Mutating a minibinder against a Fibrobacter XRE-family helix-turn-helix domain

The target was the XRE-family helix-turn-helix domain of a DNA-binding transcriptional regulator from an unclassified Fibrobacter.

Target sequence: MVYKEHVLKKVMRHIFLSRRQDKGLTQNGLSEISNITRQFISQVESGKRQPSVQTLCNLATAYGLSISELFLEIDTLYSQFDEGPGPENHP

Starting minibinder, 91 residues: MKNLSEVDRELKAMAKVVSEGREKYGEETAKKFMPLAFHFNPYLIDSEEEIVEFLERLKEFLDEKGRKIDDKDFEEFVKILRKLVKKRKSQ

Structure prediction before any mutation:
Amino acid sequence: MVYKEHVLKKVMRHIFLSRRQDKGLTQNGLSEISNITRQFISQVESGKRQPSVQTLCNLATAYGLSISELFLEIDTLYSQFDEGPGPENHP
Amino acid sequence: MKNLSEVDRELKAMAKVVSEGREKYGEETAKKFMPLAFHFNPYLIDSEEEIVEFLERLKEFLDEKGRKIDDKDFEEFVKILRKLVKKRKSQ
């Protein structure tokens, strides 16, 4: 199975933005707890860069998630964004 | 070419994704995580000659954790990696 790159970029931007905002963190705040540089966080959130698997592990650890929980969320959001019927699926 | 320490680090991260996914969600869900992980490591493999070697190393690592990749899944992973390597070279 091959994932569409432009959909994955939207998914990664969403995950980085929404989880950071849910915790009330700035980009600097996330950088301090995740060992990911603020510049890299900014690049992912602007859609300019994709993280490596190791970077995703660091992100999961920062949020108290297992890497498998994070991967399940990525796959779930991919399906929603790829077939997204619009705002009705989001409150 | 990637140096071996970077490849080994990412291979361990990918294996962690699969092993945790199997333990938490079962083998069918964990099989989906490997194709997804390939999209987060576009620089892991530089040439088509290295695809089979990389996947055989991954298969051996997973076998040590009690999981086997069957021949159909292995063949599918080869096809996915070929497409990703070709796409990177055309850009």

The site took in the target's N-terminal region (M1 to M12), a loop running into a helix (Q50 to C57) and a mostly helical stretch (S66 to D75). All structures were computer models, and every effect on binding was predicted from them rather than measured. Each candidate was made from, and compared with, the best design so far, called the template. Mutations always refer to the binder.

1. Carrying V17A and Y25A, the binder was predicted to be greatly impaired relative to the template. In its helix 1, V17 had rested against target I67 and F71, and Y25 against target S68 and L72. The candidate could not be placed with confidence. Shortening both side chains probably removed too much hydrophobic packing, although their separate costs were unknown.

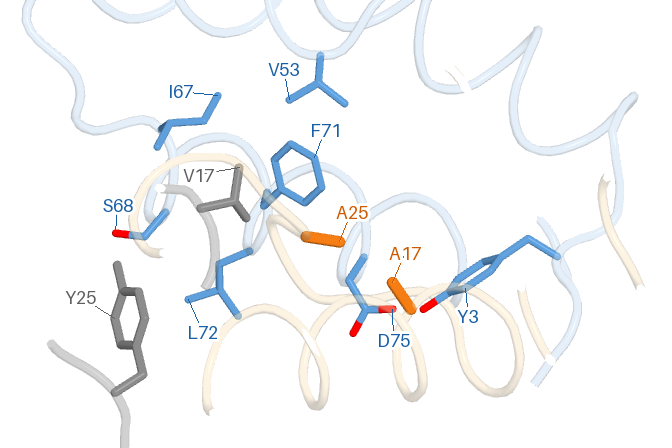
V17A and Y25A laid onto the template's pose near target I67, S68, F71 and L72, with old side chains gray, new ones orange and target residues blue. These views use one predicted model apiece and draw its polar contacts as dashes; the discussion ignores those that don't recur across predictions.

2. Y25N with N41D made the modelled binder far less sticky toward the target, and no reliable pose emerged. Asparagine probably could not replace the tyrosine ring over target S68 and L72. Binder N41, in helix 2, had only grazed target V53, and aspartate may have put an unwelcome charge beside that nonpolar residue.

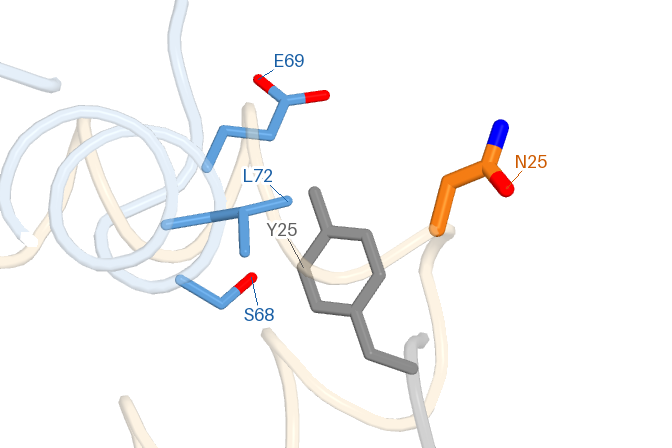
Y25N laid onto the template's pose, with target S68, E69 and L72.

3. The F40W, K83P candidate was predicted to associate less readily than the template. Binder F40, in helix 2, had sat among target M12, P51, S52, L56 and I74. Tryptophan kept these neighbours and added L8, Q50 and F71, while binder position 83 still only brushed target V2. The bigger ring may have fitted awkwardly, or proline may have disturbed helix 4.

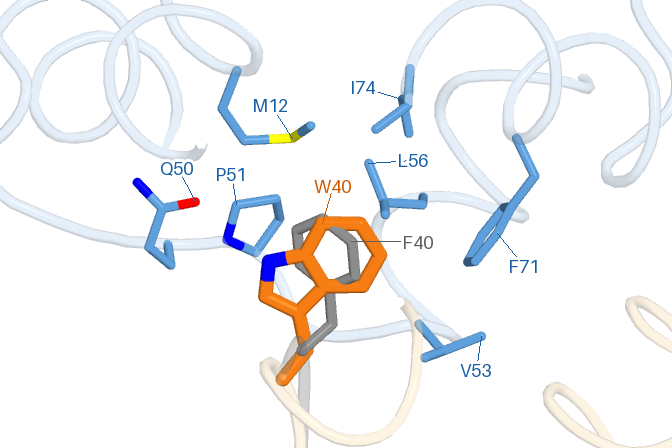
F40W among target M12, Q50, P51, L56, F71 and I74.

4. With R9I and L36F, computed binding was greatly impaired. Binder position 9, in helix 1, still met target Q54, but isoleucine offered that amide no polar partner. In helix 2, F36 kept leucine's contacts with target Y3, L8, F71 and I74 and also reached D75. Crowding was possible, but such similar contacts did not explain the large loss.

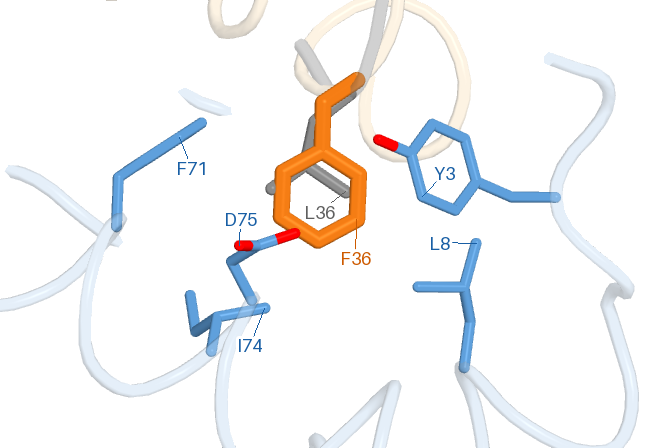
L36F with target Y3, L8, F71, I74 and D75.

5. V17I with I80V left the binder less sticky in the prediction. Binder I17 met target I67 and F71 as valine had, and binder F40 gained target V53. In helix 4, V80 stayed marginally in touch with target M1 but no longer with V2. The contacts gave no clear cause, and the starting design remained the template.

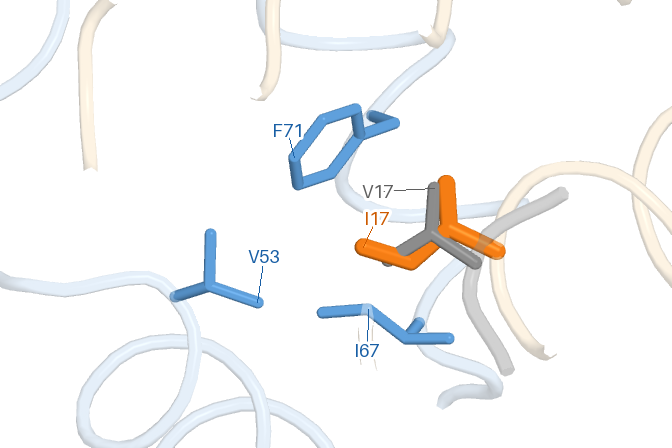
V17I beside target V53, I67 and F71.

6. The P35A, R67L candidate was predicted to associate more readily than the template. Binder position 35 only skimmed target M1 and Y3 before and after, and loop position 67 made no lasting contact in either form. The gain may have been indirect, since alanine restores a backbone NH and could suit helix 2 better than proline. Both mutations entered the new template.

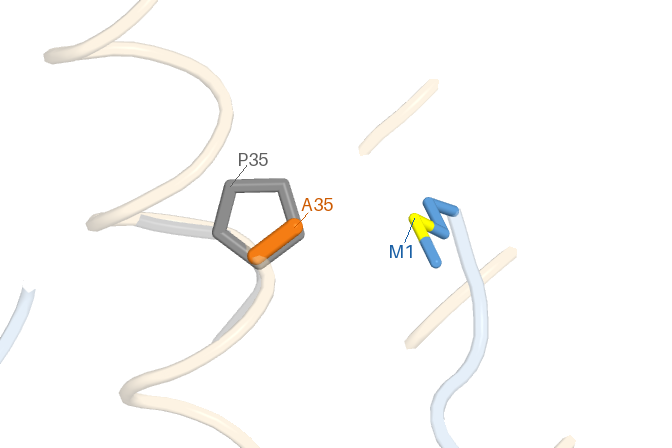
P35A near target M1.

7. Carrying K16E and K83R, the binder was greatly impaired in predicted binding and had no dependable pose. Its K16, in helix 1, had lain against target I67, and K83, in helix 4, against target V2. Reversing the charge at 16 may have been unfavourable near a target helix bearing E69 and D75, but that change was not tested alone.

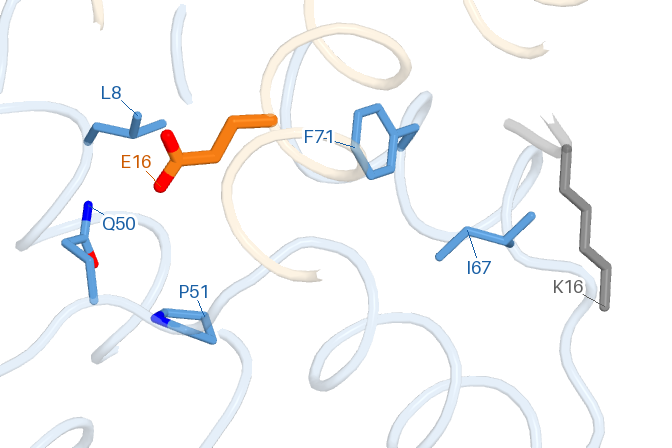
K16E laid onto the template's pose, with target I67 and F71 among the residues drawn.

8. E76Y with K87M rendered the modelled binder far less sticky, leaving its placement uncertain. Both positions lay in helix 4, where E76 had barely reached target M1 and K87 had no steady partner. Those contacts explained little. Exchanging charged residues for more hydrophobic ones may have unsettled the binder itself.

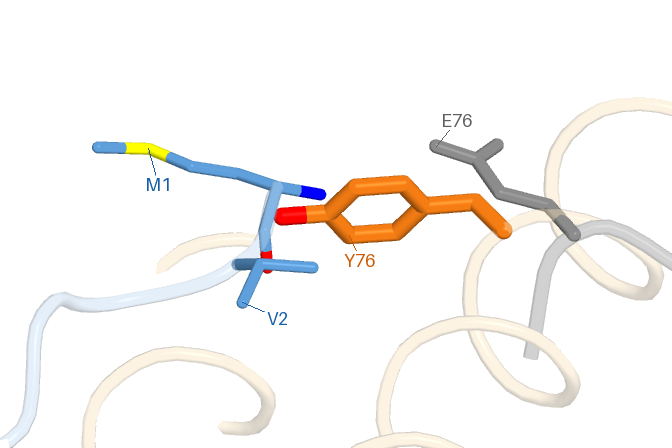
E76Y laid onto the template's pose, near target M1 and V2.

9. The A13P, I80M candidate was expected to associate less readily than the template. Binder P13 kept target V53 and added Q54, while M80 only brushed target V2, where isoleucine had packed. Nearby, binder R9 lost target Q54, and binder E10 lost hydrogen bonds to target S52 and the V53 backbone. Proline plausibly distorted this part of helix 1.

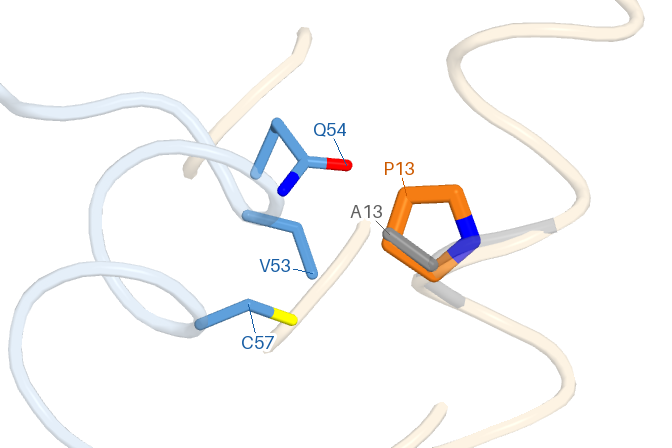
A13P with target V53, Q54 and C57.

10. With E10L and N41F, predicted binding was greatly impaired. Binder E10 had hydrogen-bonded to target S52 and the backbone of V53 and Q54, where a helix begins and exposed NH groups typically suit a carboxylate. Leucine merely leaned on V53. Binder F41 lost asparagine's faint contacts, and binder M14 and H39 lost target V53 and V2, respectively. The missing hydrogen bonds probably contributed.

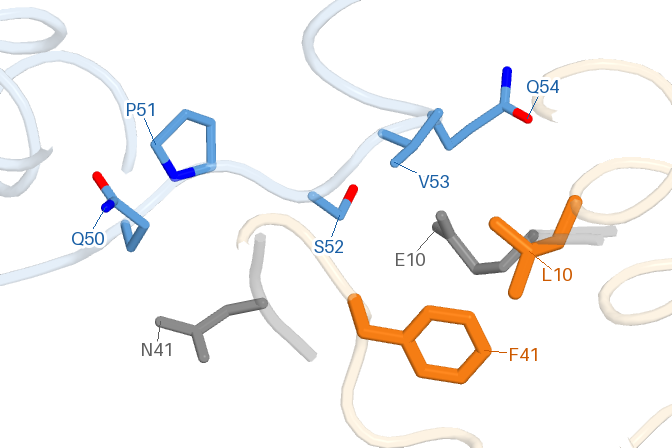
E10L and N41F with target Q50 through Q54.

11. K32R with P42S, both in helix 2, made the binder stickier in the prediction. R32 kept the salt bridge to target D75 and also lay against target M1, whereas S42 gave up proline's contact with target S52. Binder E10, A35 and L36 gained packing on target Q54, Y3 and D75, respectively, though binder A37 and H39 lost some. Arginine's reach or a subtle shift of the helix may have helped. Both mutations were carried into the template.

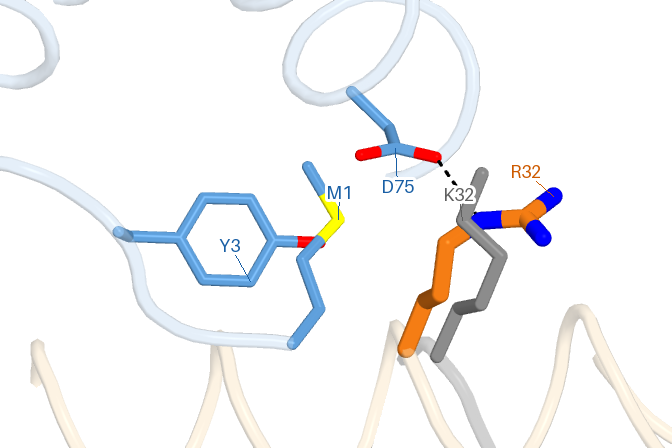
K32R with target M1, Y3 and D75.

12. The R9Y, N41R candidate was predicted to associate less readily than this template. Binder N41 had by now packed against target V53 and hydrogen-bonded to its backbone, whereas arginine held no steady contact. Binder Y9 scarcely reached target Q54, on which R9 had rested, and binder E10 lost its bond to target S52. The polar network here appeared to have loosened.

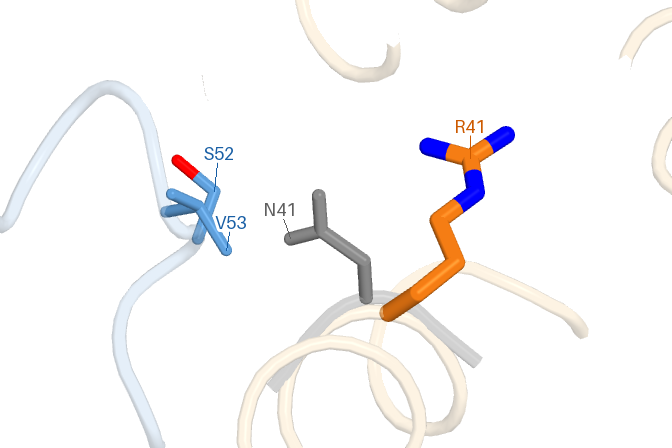
N41R near target S52 and V53.

13. Carrying Y25H and F40W, the binder was impaired in computed binding. H25 left target S68 and only grazed L72. W40 formed a hydrogen bond to target Q50 but lost L8 and S52, and binder H39 lost its hold on target Y3. The new bond apparently did not offset these losses. As in candidate 3, tryptophan's own share could not be separated.

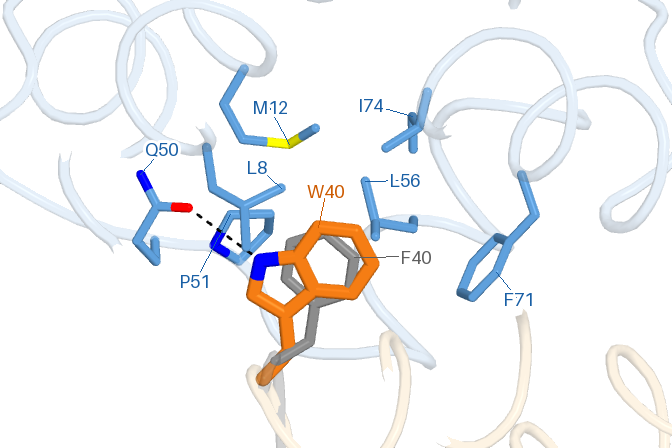
F40W with target L8, M12, Q50, P51, L56, F71 and I74.

14. A37F with F40I rendered the modelled binder far less sticky. In helix 2, F37 pressed on target V53 and F71, which alanine had hardly touched. I40 gained target V53 but lost L8, P51, L56 and I74, and binder A13 and K16 also lost their contacts. Bulk at 37 may have displaced helix 1 while isoleucine underfilled the space left by the ring.

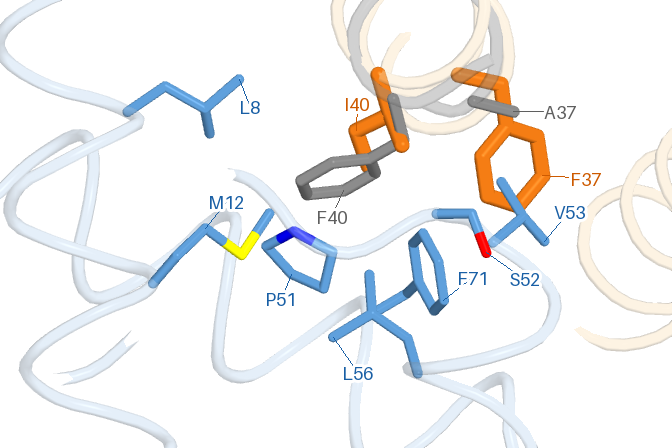
F40I and A37F with target L8, M12, P51, V53, L56 and F71.

15. The R32A, N41A candidate was predicted to associate less readily than the template. Binder A32 made a backbone hydrogen bond to target Y3 but lost the D75 salt bridge and the M1 contact. A41 no longer engaged target V53, and binder E10 again lost its bond to target S52. Polar contacts thus seemed useful, though the two mutations' costs could not be told apart.

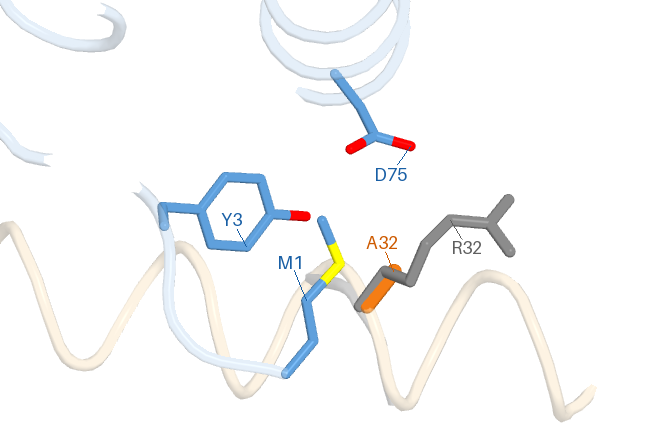
R32A with target M1, Y3 and D75.

16. With Y25V and F40T, predicted binding was greatly impaired. Binder V25 kept target L72 but not S68. T40 only skimmed part of phenylalanine's former surroundings and no longer reached target L56, F71 or I74. Small, polar threonine probably left this hydrophobic patch poorly covered, and both new residues, being beta-branched, tend to suit helices less well.

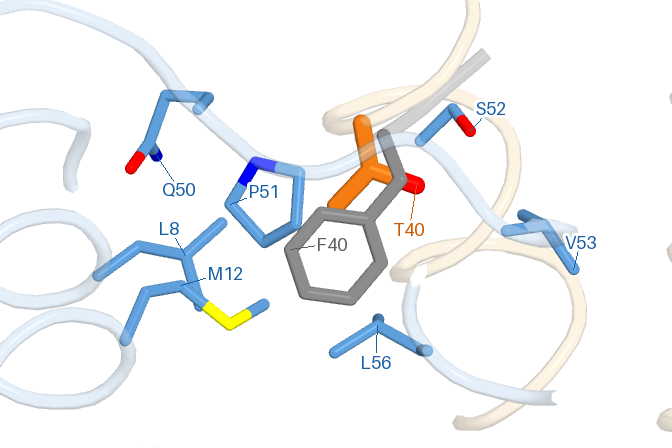
F40T with target L8, M12, P51, S52, V53 and L56.

17. A13L with K87N left the modelled binder about as sticky as before, and the template was retained. Binder position 13 traded target V53 for C57 while keeping Q54, and N87 lost lysine's faint contact with target E5. Binder R9, E10 and M14 each lost an interaction, but binder R32 and A35 gained packing on target D75 and M1, respectively. Gains and losses may have cancelled.

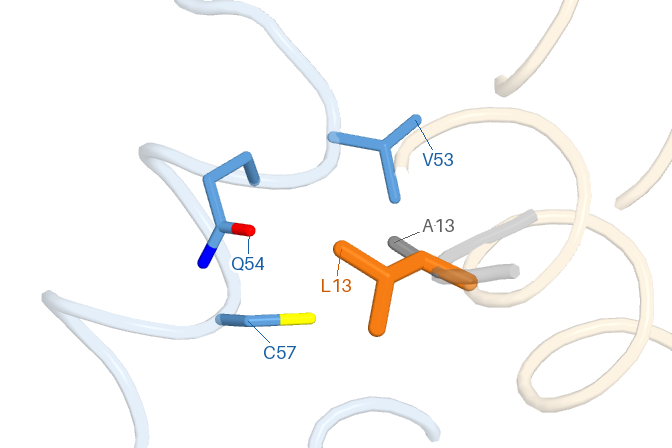
A13L with target V53, Q54 and C57.

The best design was candidate 11, which carried P35A, R67L, K32R and P42S. It was predicted to bind far better than the start, with a confidently modelled interface.

Final sequence: MKNLSEVDRELKAMAKVVSEGREKYGEETAKRFMALAFHFNSYLIDSEEEIVEFLERLKEFLDEKGLKIDDKDFEEFVKILRKLVKKRKSQ

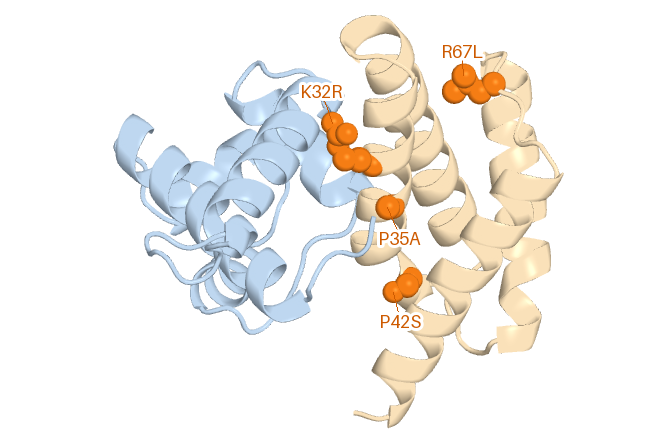
The whole final complex, with the target pale blue, the binder pale orange and the side chains changed by K32R, P35A, P42S and R67L as orange spheres.

The predictions favoured a hydrophobic face built from binder helices 1 and 2. Mutations always came in pairs, so preferences at single positions remained inferences. Phenylalanine suited position 40, among target L8, M12, P51, L56, F71 and I74, and candidates with larger or smaller residues there all fared worse. Tyrosine suited position 25, over target S68 and L72. Moderately sized V17 and L36, together with aromatic F33, completed the binder's cover of target F71.

Around that face, the predictions favoured matched polar groups: glutamate at 10 for target S52 and the adjoining backbone, asparagine at 41 for the target V53 backbone, histidine at 39 for target Y3, and arginine at 32 for target D75. Both improvements included removing a proline from helix 2. Changes to avoid were new helical prolines, shrinking the aromatics at 25 and 40, extra bulk at 36, 37 or 40, a negative charge at 16, and hydrophobic replacements for helix 4's charged residues. Touching more of the target did not by itself improve predicted binding.